User: The target is a DUF7718 domain-containing protein from unclassified Candidatus Micrarchaeota, possibly a single domain of it: MEKKKGKIVVSDGAIIHWEKEFAGRPPKMVGFSVSLVASGLKGGPCVWRADTSHGFAHEHQEWNGLRIPLRGKDYNKLYENCLEKISENHRRYMELFKEKRQEK

The starting binder is an antibody Fv: VH: QVQLVQSGAEVKKPGASVKVSCKAFGYTFDLYNIHWVRQAPGQGLEWVGWILINLGLTRYAQKFQGRVTMTRDTSISTAYMELSRLRSDDTAVYYCARGQNEENPEILDYWGQGTMVTVSS VL: DIQMTQSPSSVSASVGDRVTIACQASQSEIEILNWYQQRPGKAPQLLIYKASSLASGVPSRFSGSGSGTDFTLTINSLQPEDFATYYCQQSYKDKLTFGGGTKLEIK

Structure prediction before any mutation:
């Protein structure tokens, strides 16, 4: 099993941290994790993530605590869709998280 | 074999814009980022910015923020850098370069041949 | 922004000599340090990445070392093709900075 990791700076206040796991011959993605970190907010919180823990892909919305299954078995495609989702929505996700903080 | 081929030399007047192209060969263009680096005559290398091809995300050096735009056209495996409101001190050779891989996008493993941009009145 | 200072700015040496080139970062937070070689009239080429790893096809007479703020490039037993300009490069939060360069000239 081989693991790779890295980051993508989406904006001055938003960073994606990613991890991928590969196994077999030829190498096949058997797991991933993608986290949106709001580096511009106090504490640098993770506000959204997707991962394949528990053997299937699911999304975590940190502003409401929901865990949502992601449909499909092609982890390469699910991973790419997660990156696109963050790229399109990171401002909205960060605003939802800020609103949650203010309610307490 | 990985190759980056850039557009030809440009001569511009102050206040104009220039758009340099960088066509990629020999690899899956979408999986990598492209950096732009310039070199004024007799001077060192200066990083301008990068574009992550698959997402279209960009990061620019602060000095160029507001004057540079980096884009790409994945259908023809080509990256672009446009620099506006040109000044004489923008005269330089402009290089494109590829990030090594997804894990190490800040390691510039293959470089284009360079494009001379001359800004003169 | 992180500044990279290279020294010396130029050096004269003979074939067979050992040369050491230094690169110093203004802050220790740099995430990576790479070295590039640029022959006259040519585009730069990757020489060393991650401070000490040789790029593909780079001869073993090249070596890199260092950490924190202080990095060195060493060329053992100079060859005629090594007369070029050398640049270090750092990255921090996906922004890159090059050193000012060191021109290596034949004596």
């Amino acid at each position: 099993m081989e693991k790779k990791k890295g980051k993508i700076v989406v904006s001055d206040g938003a960073i994606i941290h990613w991890e991928k796991e590969f196994a077999g011959r030829p190498p096949k993605m058997v797991g991933f994790s993608v986290s949106l970190v709001a580096s511009g907010l106090k504490g640098g919180p993770c506000v959204w993530r997707a991962d394949t823990s528990h053997g299937f892909a699911h999304e975590h919305q940190e502003w409401n605590g929901l865990r949502i299954p992601l449909r499909g078995k092609d982890y390469n495609k699910l991973y790419e869709n997660c990156l696109e989702k963050i790229s399109e929505n990171h401002r909205r996700y960060m605003e939802l998280f800020k609103e949650k903080r203010q309610e307490k | 074999q990985v190759q980056l081929v850039q557009s030809g030399a440009e001569v511009k007047k102050p206040g104009a814009s220039v758009k340099v192209s960088c066509k990629a060969f020999g690899y899956t263009f979408d999986l990598y980022n492209i950096h732009w680096v310039r070199q004024a005559p007799g001077q060192g290398l200066e990083w301008v910015g990068w574009i992550l091809i698959n997402l279209g995300l960009t990061r620019y050096a602060q000095k160029f923020q507001g004057r540079v735009t980096m884009t790409r056209d994945t259908s023809i495996s080509t990256a672009y850098m446009e620099l506006s409101r040109l000044r004489s001190d923008d005269t330089a050779v402009y290089y494109c370069a590829r990030g090594q891989n997804e894990e190490n996008p800040e390691i510039l493993d293959y470089w284009g041949q360079g494009t001379m941009v001359t800004v003169s009145s | 922004d992180i500044q990279m200072t290279q020294s010396p700015s130029s050096v004269s040496a003979s074939v067979g000599d050992r040369v050491t080139i230094a690169c110093q970062a203004s802050q220790s937070e740099i995430e990576i340090l790479n070295w590039y070689q640029q022959r006259p009239g040519k585009a730069p080429q990757l020489l060393i990445y991650k401070a000490s790893s040789l790029a593909s096809g780079v001869p073993s007479r090249f070596s890199g070392s260092g950490s924190g703020t202080d990095f060195t490039l060493t060329i053992n037993s100079l060859q005629p093709e090594d007369f070029a300009t050398y640049y270090c490069q750092q990255s921090y939060k996906d922004k890159l900075t090059f050193g000012g360069g060191t021109k290596l000239e034949i004596k």

Where does it sit on the target?

Advisor: It covers strand residues, including Lys7 to Val10, Trp18 and Lys20, and reaches Asp12 in a loop and Leu83 and Glu84 on a helix. Target residues have no prefix, while H: and L: mark the binder's heavy and light chains, each numbered sequentially. Every structure and effect on binding here is computed, so treat each as a plausible estimate and not a measurement.

Each step is compared with the incumbent, the best design so far, which is initially the starting Fv.

User: What do H:L57E and L:E31W do together?

Advisor: The predicted effect is strongly negative. In the incumbent, H:Leu57 of CDR-H2 rests against Val10, and L:Glu31 of CDR-L1 forms a salt bridge with Lys7. The variant has no reliable pose. Putting charge at a hydrophobic contact and removing an ion pair could both be costly, but their shares cannot be separated.

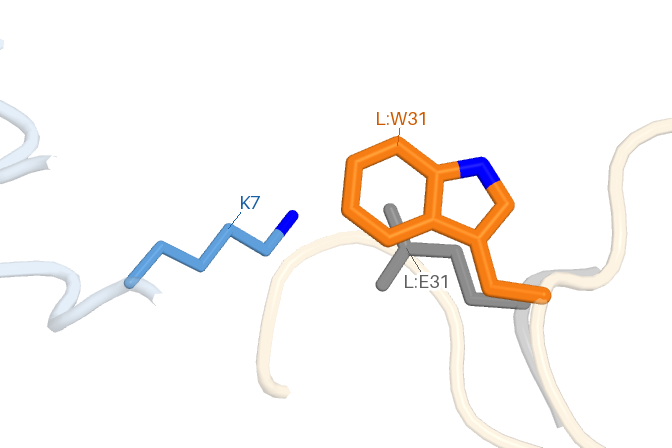
L:E31W near Lys7, overlaid on the incumbent's pose, with the old side chain gray, the new one orange and the target blue. Dashes in these pictures mark polar contacts in a single prediction; the text goes by what most predictions agree on, which may be fewer bonds.

User: And L:E31Y alone?

Advisor: It is far inferior by the score. Tyrosine can form hydrogen bonds but has no negative charge to pair with Lys7, and the Fv is no longer placed with confidence. This single substitution suggests that the salt bridge matters, although the ring's bulk may also contribute.

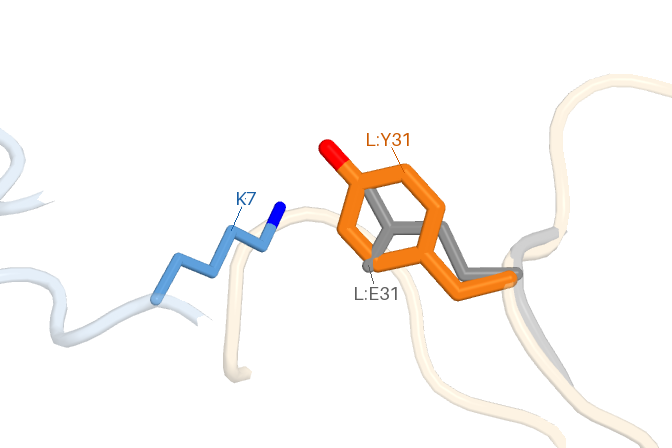
L:E31Y beside Lys7, overlaid on the incumbent's pose.

User: What about H:E103W in CDR-H3?

Advisor: This has a large negative predicted effect. H:Glu103 lies against Lys4 and Trp18, whereas the variant's pose is too uncertain to assign contacts. A flexible acid may suit this lysine-rich stretch better than a broad, rigid indole.

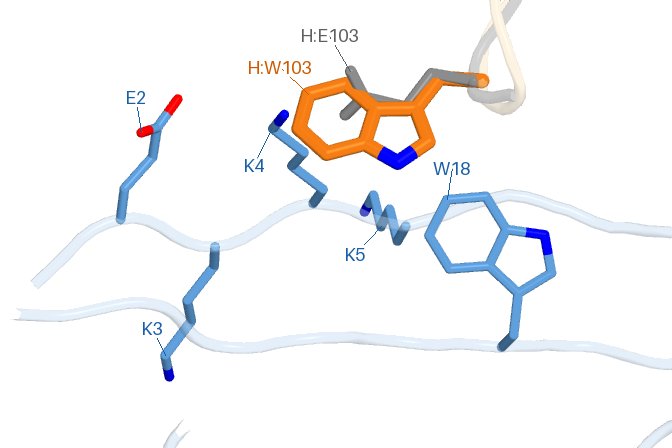
H:E103W superimposed on the incumbent's pose, with Glu2, Lys3, Lys4, Lys5 and Trp18.

User: How does H:L57V compare?

Advisor: By the score, it is far inferior. Leucine reaches Val10, while the valine variant has no dependable placement. Valine is still hydrophobic, but it is shorter and branches closer to the backbone, so reach and shape probably count here.

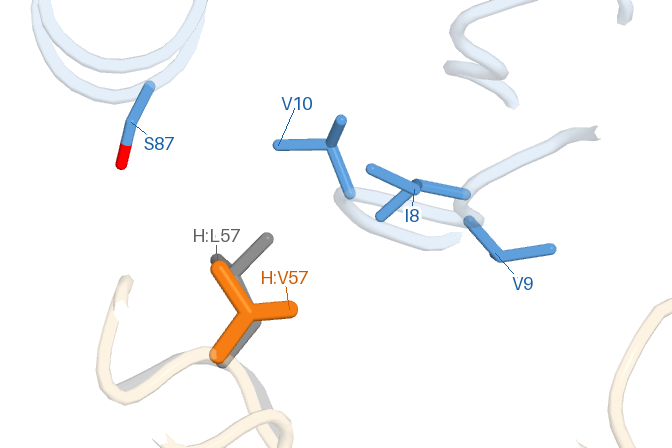
H:L57V with Ile8, Val9, Val10 and Ser87.

User: Suppose H:L57H is combined with H:E102S.

Advisor: The predicted effect is heavily negative. H:Glu102 in CDR-H3 has three roles: it leans on Trp18, pairs with Lys20 and hydrogen-bonds to Tyr79. Short, neutral serine is unlikely to cover them all, and histidine brings polarity to the Val10 contact. With no trustworthy pose, either substitution or both could be responsible.

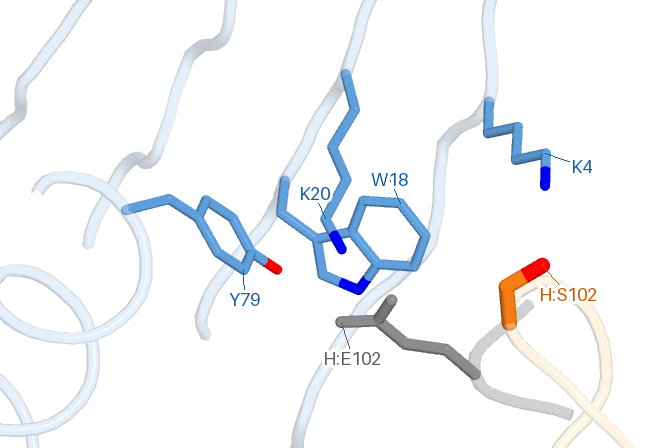
H:E102S superimposed on the incumbent's pose, with Lys4, Trp18, Lys20 and Tyr79.

User: What happens with L:E31I and L:D94L?

Advisor: The pair is much inferior by the score. L:Asp94 in CDR-L3 touches Val9 and hydrogen-bonds to its backbone. Hydrocarbon side chains can supply neither that bond nor the salt bridge from L:Glu31 to Lys7. That may explain the result, though the new arrangement is uncertain and neither change is isolated.

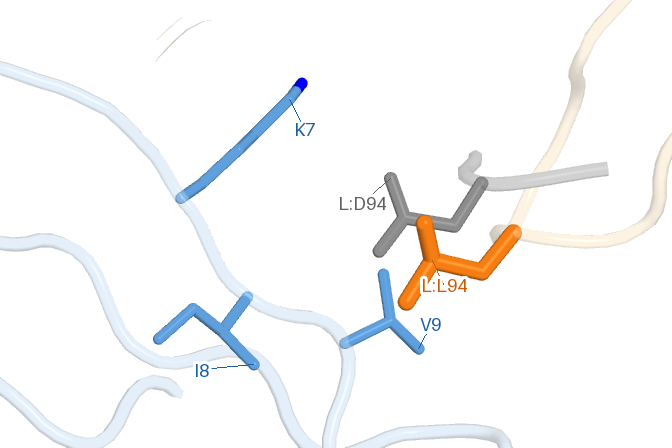
L:D94L alongside Lys7, Ile8 and Val9.

User: How does H:E103Y fare?

Advisor: Its predicted effect is strongly negative. Glutamate's packing against Lys4 and Trp18 gives way to an unreliable pose. Tyrosine is smaller than tryptophan and carries a hydroxyl, but both add a ring and remove a charge, and either shared feature could be the problem.

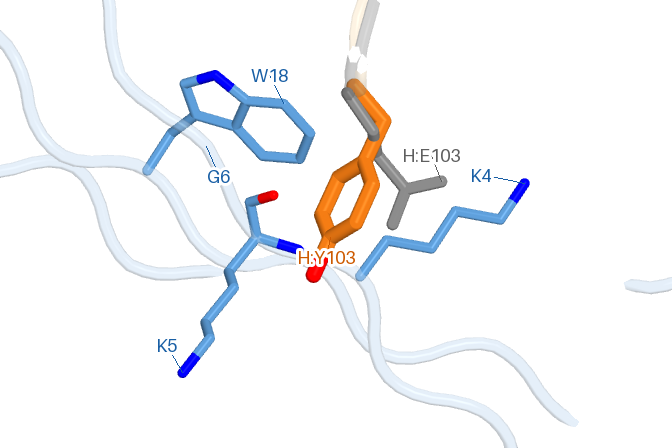
H:E103Y overlaid on the incumbent's pose, near Lys4, Lys5, Gly6 and Trp18.

User: And H:R59I together with H:E103D?

Advisor: That variant is far inferior by the score, so the starting Fv remains the incumbent. H:Arg59 in CDR-H2 lies on Val9 and forms a salt bridge with Asp12, which isoleucine cannot make. Aspartate keeps the charge of H:Glu103 with less reach toward Lys4 and Trp18. No convincing pose emerges, and the pair cannot tell us whether aspartate alone is tolerated.

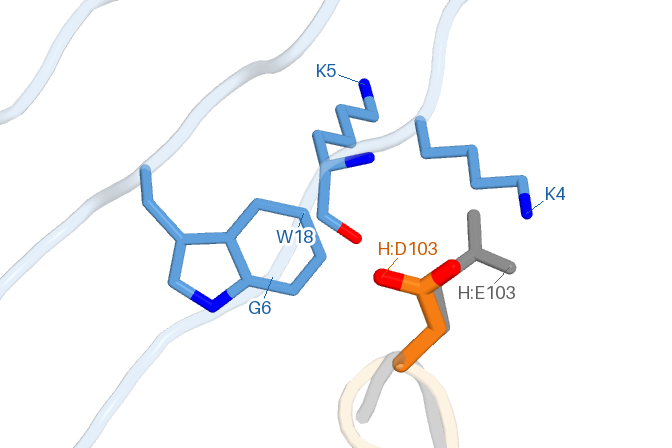
H:E103D overlaid on the incumbent's pose, with Lys4, Lys5, Gly6 and Trp18.

User: What does L:D94Q do?

Advisor: The predicted effect is strongly positive, and this variant becomes the incumbent. Aspartate hydrogen-bonds only to the backbone of Val9. Glutamine bonds to the backbones of both Lys7 and Val9, and rests against Ile8 as well as Val9. Elsewhere, H:Leu57 gains contact with Ser87.

Glutamine is longer, and its amide both donates and accepts hydrogen bonds. That probably suits a strand's exposed backbone, which presents both carbonyl and NH groups.

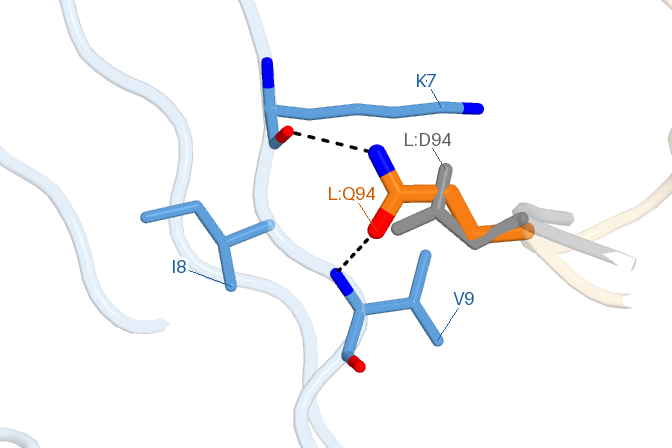
L:D94Q with Lys7, Ile8 and Val9.

User: On that background, what about H:E102W?

Advisor: It is much inferior by the score. Tryptophan might in principle pack with Trp18, but it gives up glutamate's salt bridge to Lys20 and may not replace the hydrogen bond to Tyr79. Lost polar pairing and added bulk are only inferred causes, since the variant cannot be placed reliably.

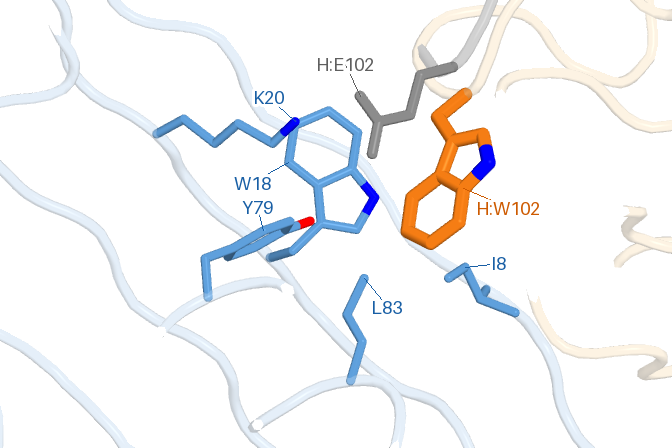
H:E102W superimposed on the incumbent's pose, among Ile8, Trp18, Lys20, Tyr79 and Leu83.

User: What comes of H:L57E with L:Q94I?

Advisor: Together they have a large negative predicted effect. An acid replaces the leucine touching Val10 and Ser87, while isoleucine lacks the amide that engages the Lys7 and Val9 backbone. Both are plausible liabilities, and the uncertain pose cannot distinguish them.

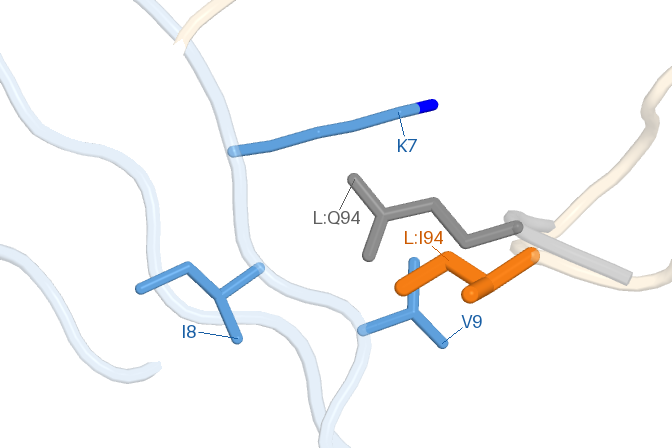
L:Q94I overlaid on the incumbent's pose, beside Lys7, Ile8 and Val9.

User: And L:Q94P by itself?

Advisor: Proline is far inferior by the score. It still touches Val9, but the Ile8 contact and the hydrogen bonds to Lys7 and Val9 disappear. Its ring has no polar side-chain group and also constrains the loop, so nonpolar contact alone seems insufficient here.

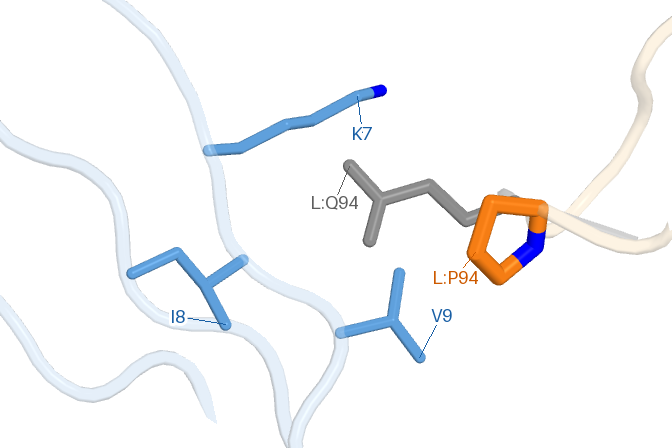
L:Q94P next to Lys7, Ile8 and Val9.

User: What is the result of H:D30T plus H:L52H?

Advisor: The pair is superior by the score, and both substitutions join L:D94Q in the incumbent. At H:30 in CDR-H1, neither aspartate nor threonine contacts the target consistently. At H:52 in CDR-H2, histidine sits against Ile8 as leucine does. Nearby, H:Asn54 gains a hydrogen bond to Glu80, while H:Leu55 loses contact with Glu84. The loop may settle differently against the helix, but neither substitution can take the credit alone.

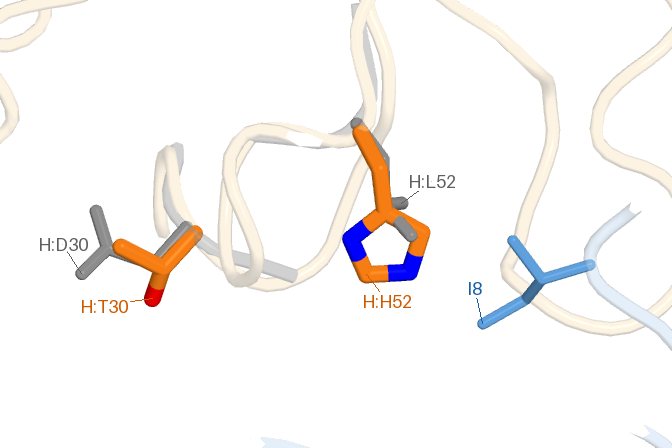
H:L52H and H:D30T, shown with Ile8.

User: How about L:K95L in CDR-L3?

Advisor: The predicted effect is about neutral, so the incumbent keeps lysine. That lysine only grazes Asp12, and leucine makes no persistent contact. The position appears peripheral, despite the opposite charge nearby.

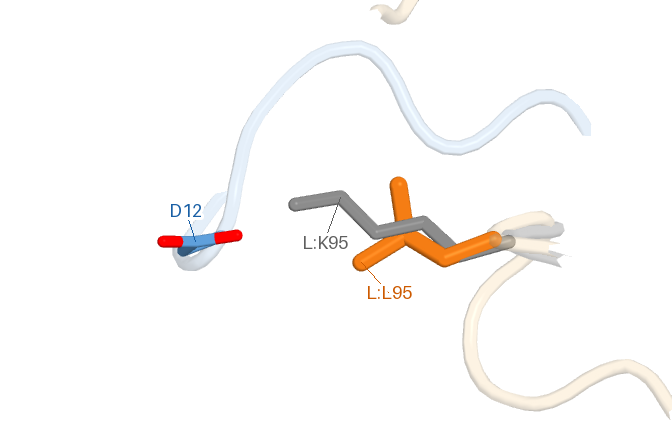
L:K95L near Asp12.

User: What does H:E103F give?

Advisor: It gives a variant far inferior by the score. Phenylalanine touches Lys4 and Trp18 just as glutamate does, so the contact partners do not explain the drop. Taken with tryptophan and tyrosine, it suggests a preference for negative charge, flexibility or a slimmer side chain.

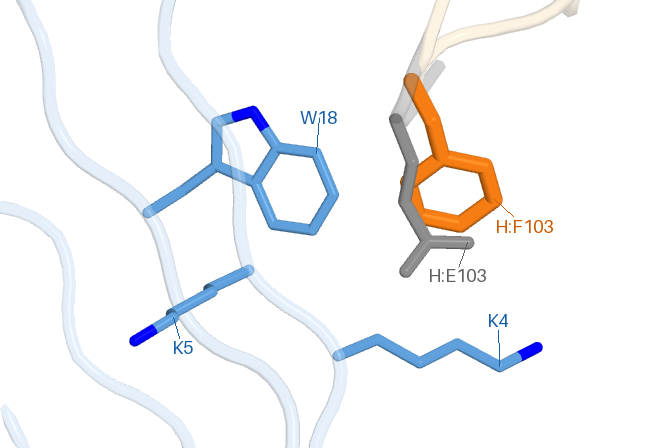
H:E103F with Lys4, Lys5 and Trp18.

User: And H:N54K in CDR-H2?

Advisor: It is roughly level by the score, and asparagine stays. The hydrogen bond to Glu80 becomes a salt bridge. The added attraction may be offset by the cost of desolvating and ordering a long lysine, so an ion pair need not improve on a neutral bond.

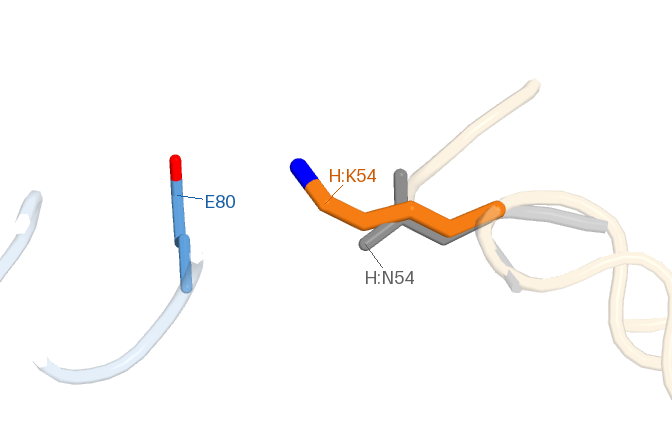
H:N54K beside Glu80.

User: What happens with H:N33Y in CDR-H1?

Advisor: The predicted effect is positive, and the substitution is carried forward. Asparagine has no consistent target contact, whereas tyrosine brushes Lys7 and Ile8. H:Arg59 also picks up Ser11. The larger ring may fill space or support neighbouring loops, though such light contacts do not fully explain the gain.

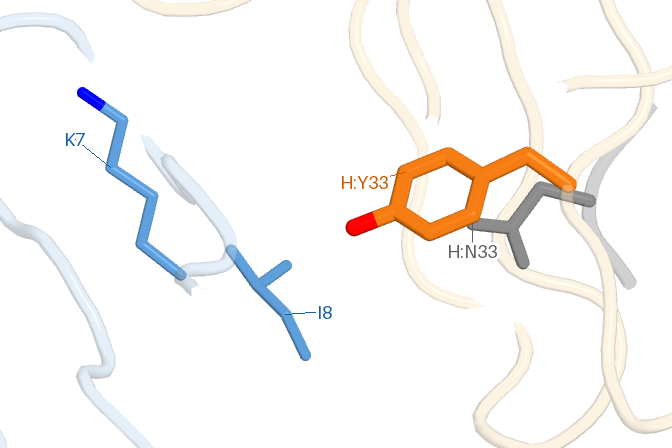
H:N33Y near Lys7 and Ile8.

User: How does L:Q94W compare?

Advisor: It is far inferior by the score, so glutamine stays. In the incumbent, glutamine lies along Lys7, Ile8 and Val9 and makes its backbone hydrogen bonds. Tryptophan touches Lys7, Val9 and Ile15 but makes none of those bonds.

The heavy chain's contacts shift too: H:Trp50 gains Val9 and H:Leu55 gains Ile8, while H:Leu55 and H:Leu57 lose Ser87 and H:Arg59 loses Val9. The new packing apparently cannot make up for what is lost.

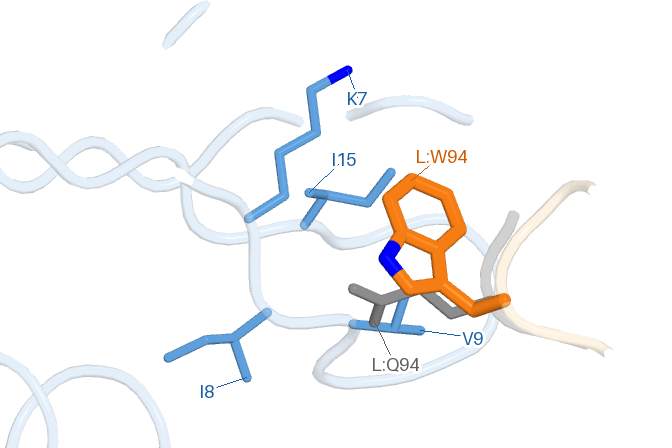
L:Q94W with Lys7, Ile8, Val9 and Ile15.

User: Which design ranks highest overall?

Advisor: The one carrying H:D30T, H:N33Y, H:L52H and L:D94Q. It is far superior to the start by the score, and its interface is predicted with confidence.

Its sequence is: VH: QVQLVQSGAEVKKPGASVKVSCKAFGYTFTLYYIHWVRQAPGQGLEWVGWIHINLGLTRYAQKFQGRVTMTRDTSISTAYMELSRLRSDDTAVYYCARGQNEENPEILDYWGQGTMVTVSS VL: DIQMTQSPSSVSASVGDRVTIACQASQSEIEILNWYQQRPGKAPQLLIYKASSLASGVPSRFSGSGSGTDFTLTINSLQPEDFATYYCQQSYKQKLTFGGGTKLEIK

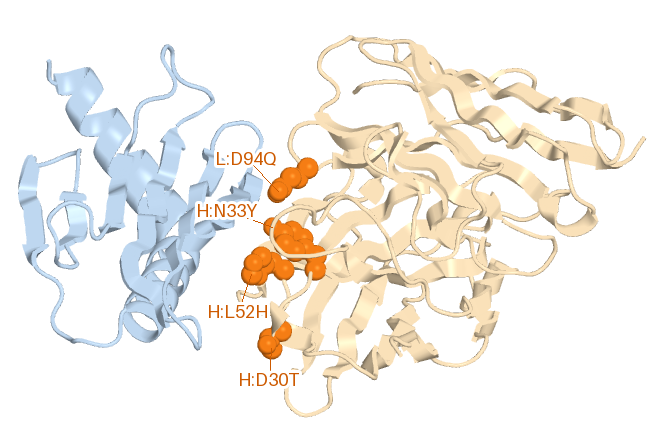
The whole final complex, with the target pale blue, the binder pale orange and the side chains that differ from the start as orange spheres.

User: What does this target want from a binder?

Advisor: The predictions favor hydrogen bonds to the Lys7 and Val9 backbone, best supplied by glutamine among the residues tried at L:94. They also favor close packing across strand and helix: H:Trp50 and H:His52 on Ile8, H:Leu55 on Leu83 and Ser87, and H:Leu57 on Ile8, Val10 and Ser87. Tyrosine is favored at H:33, while H:His52 and H:Thr30 are supported only as a pair.

Around that packing, the favored design matches charges, pairing L:Glu31 with Lys7, H:Glu102 with Lys20 and H:Arg59 with Asp12. It keeps H:Glu103 against Lys4 and Trp18. Either asparagine or lysine at H:54 can partner Glu80, and L:95 tolerates leucine.

The predictions argue against aromatic rings in place of those three glutamates, against shortening H:Leu57 to valine, and against trading the backbone hydrogen bonds of L:Gln94 for hydrophobic contact.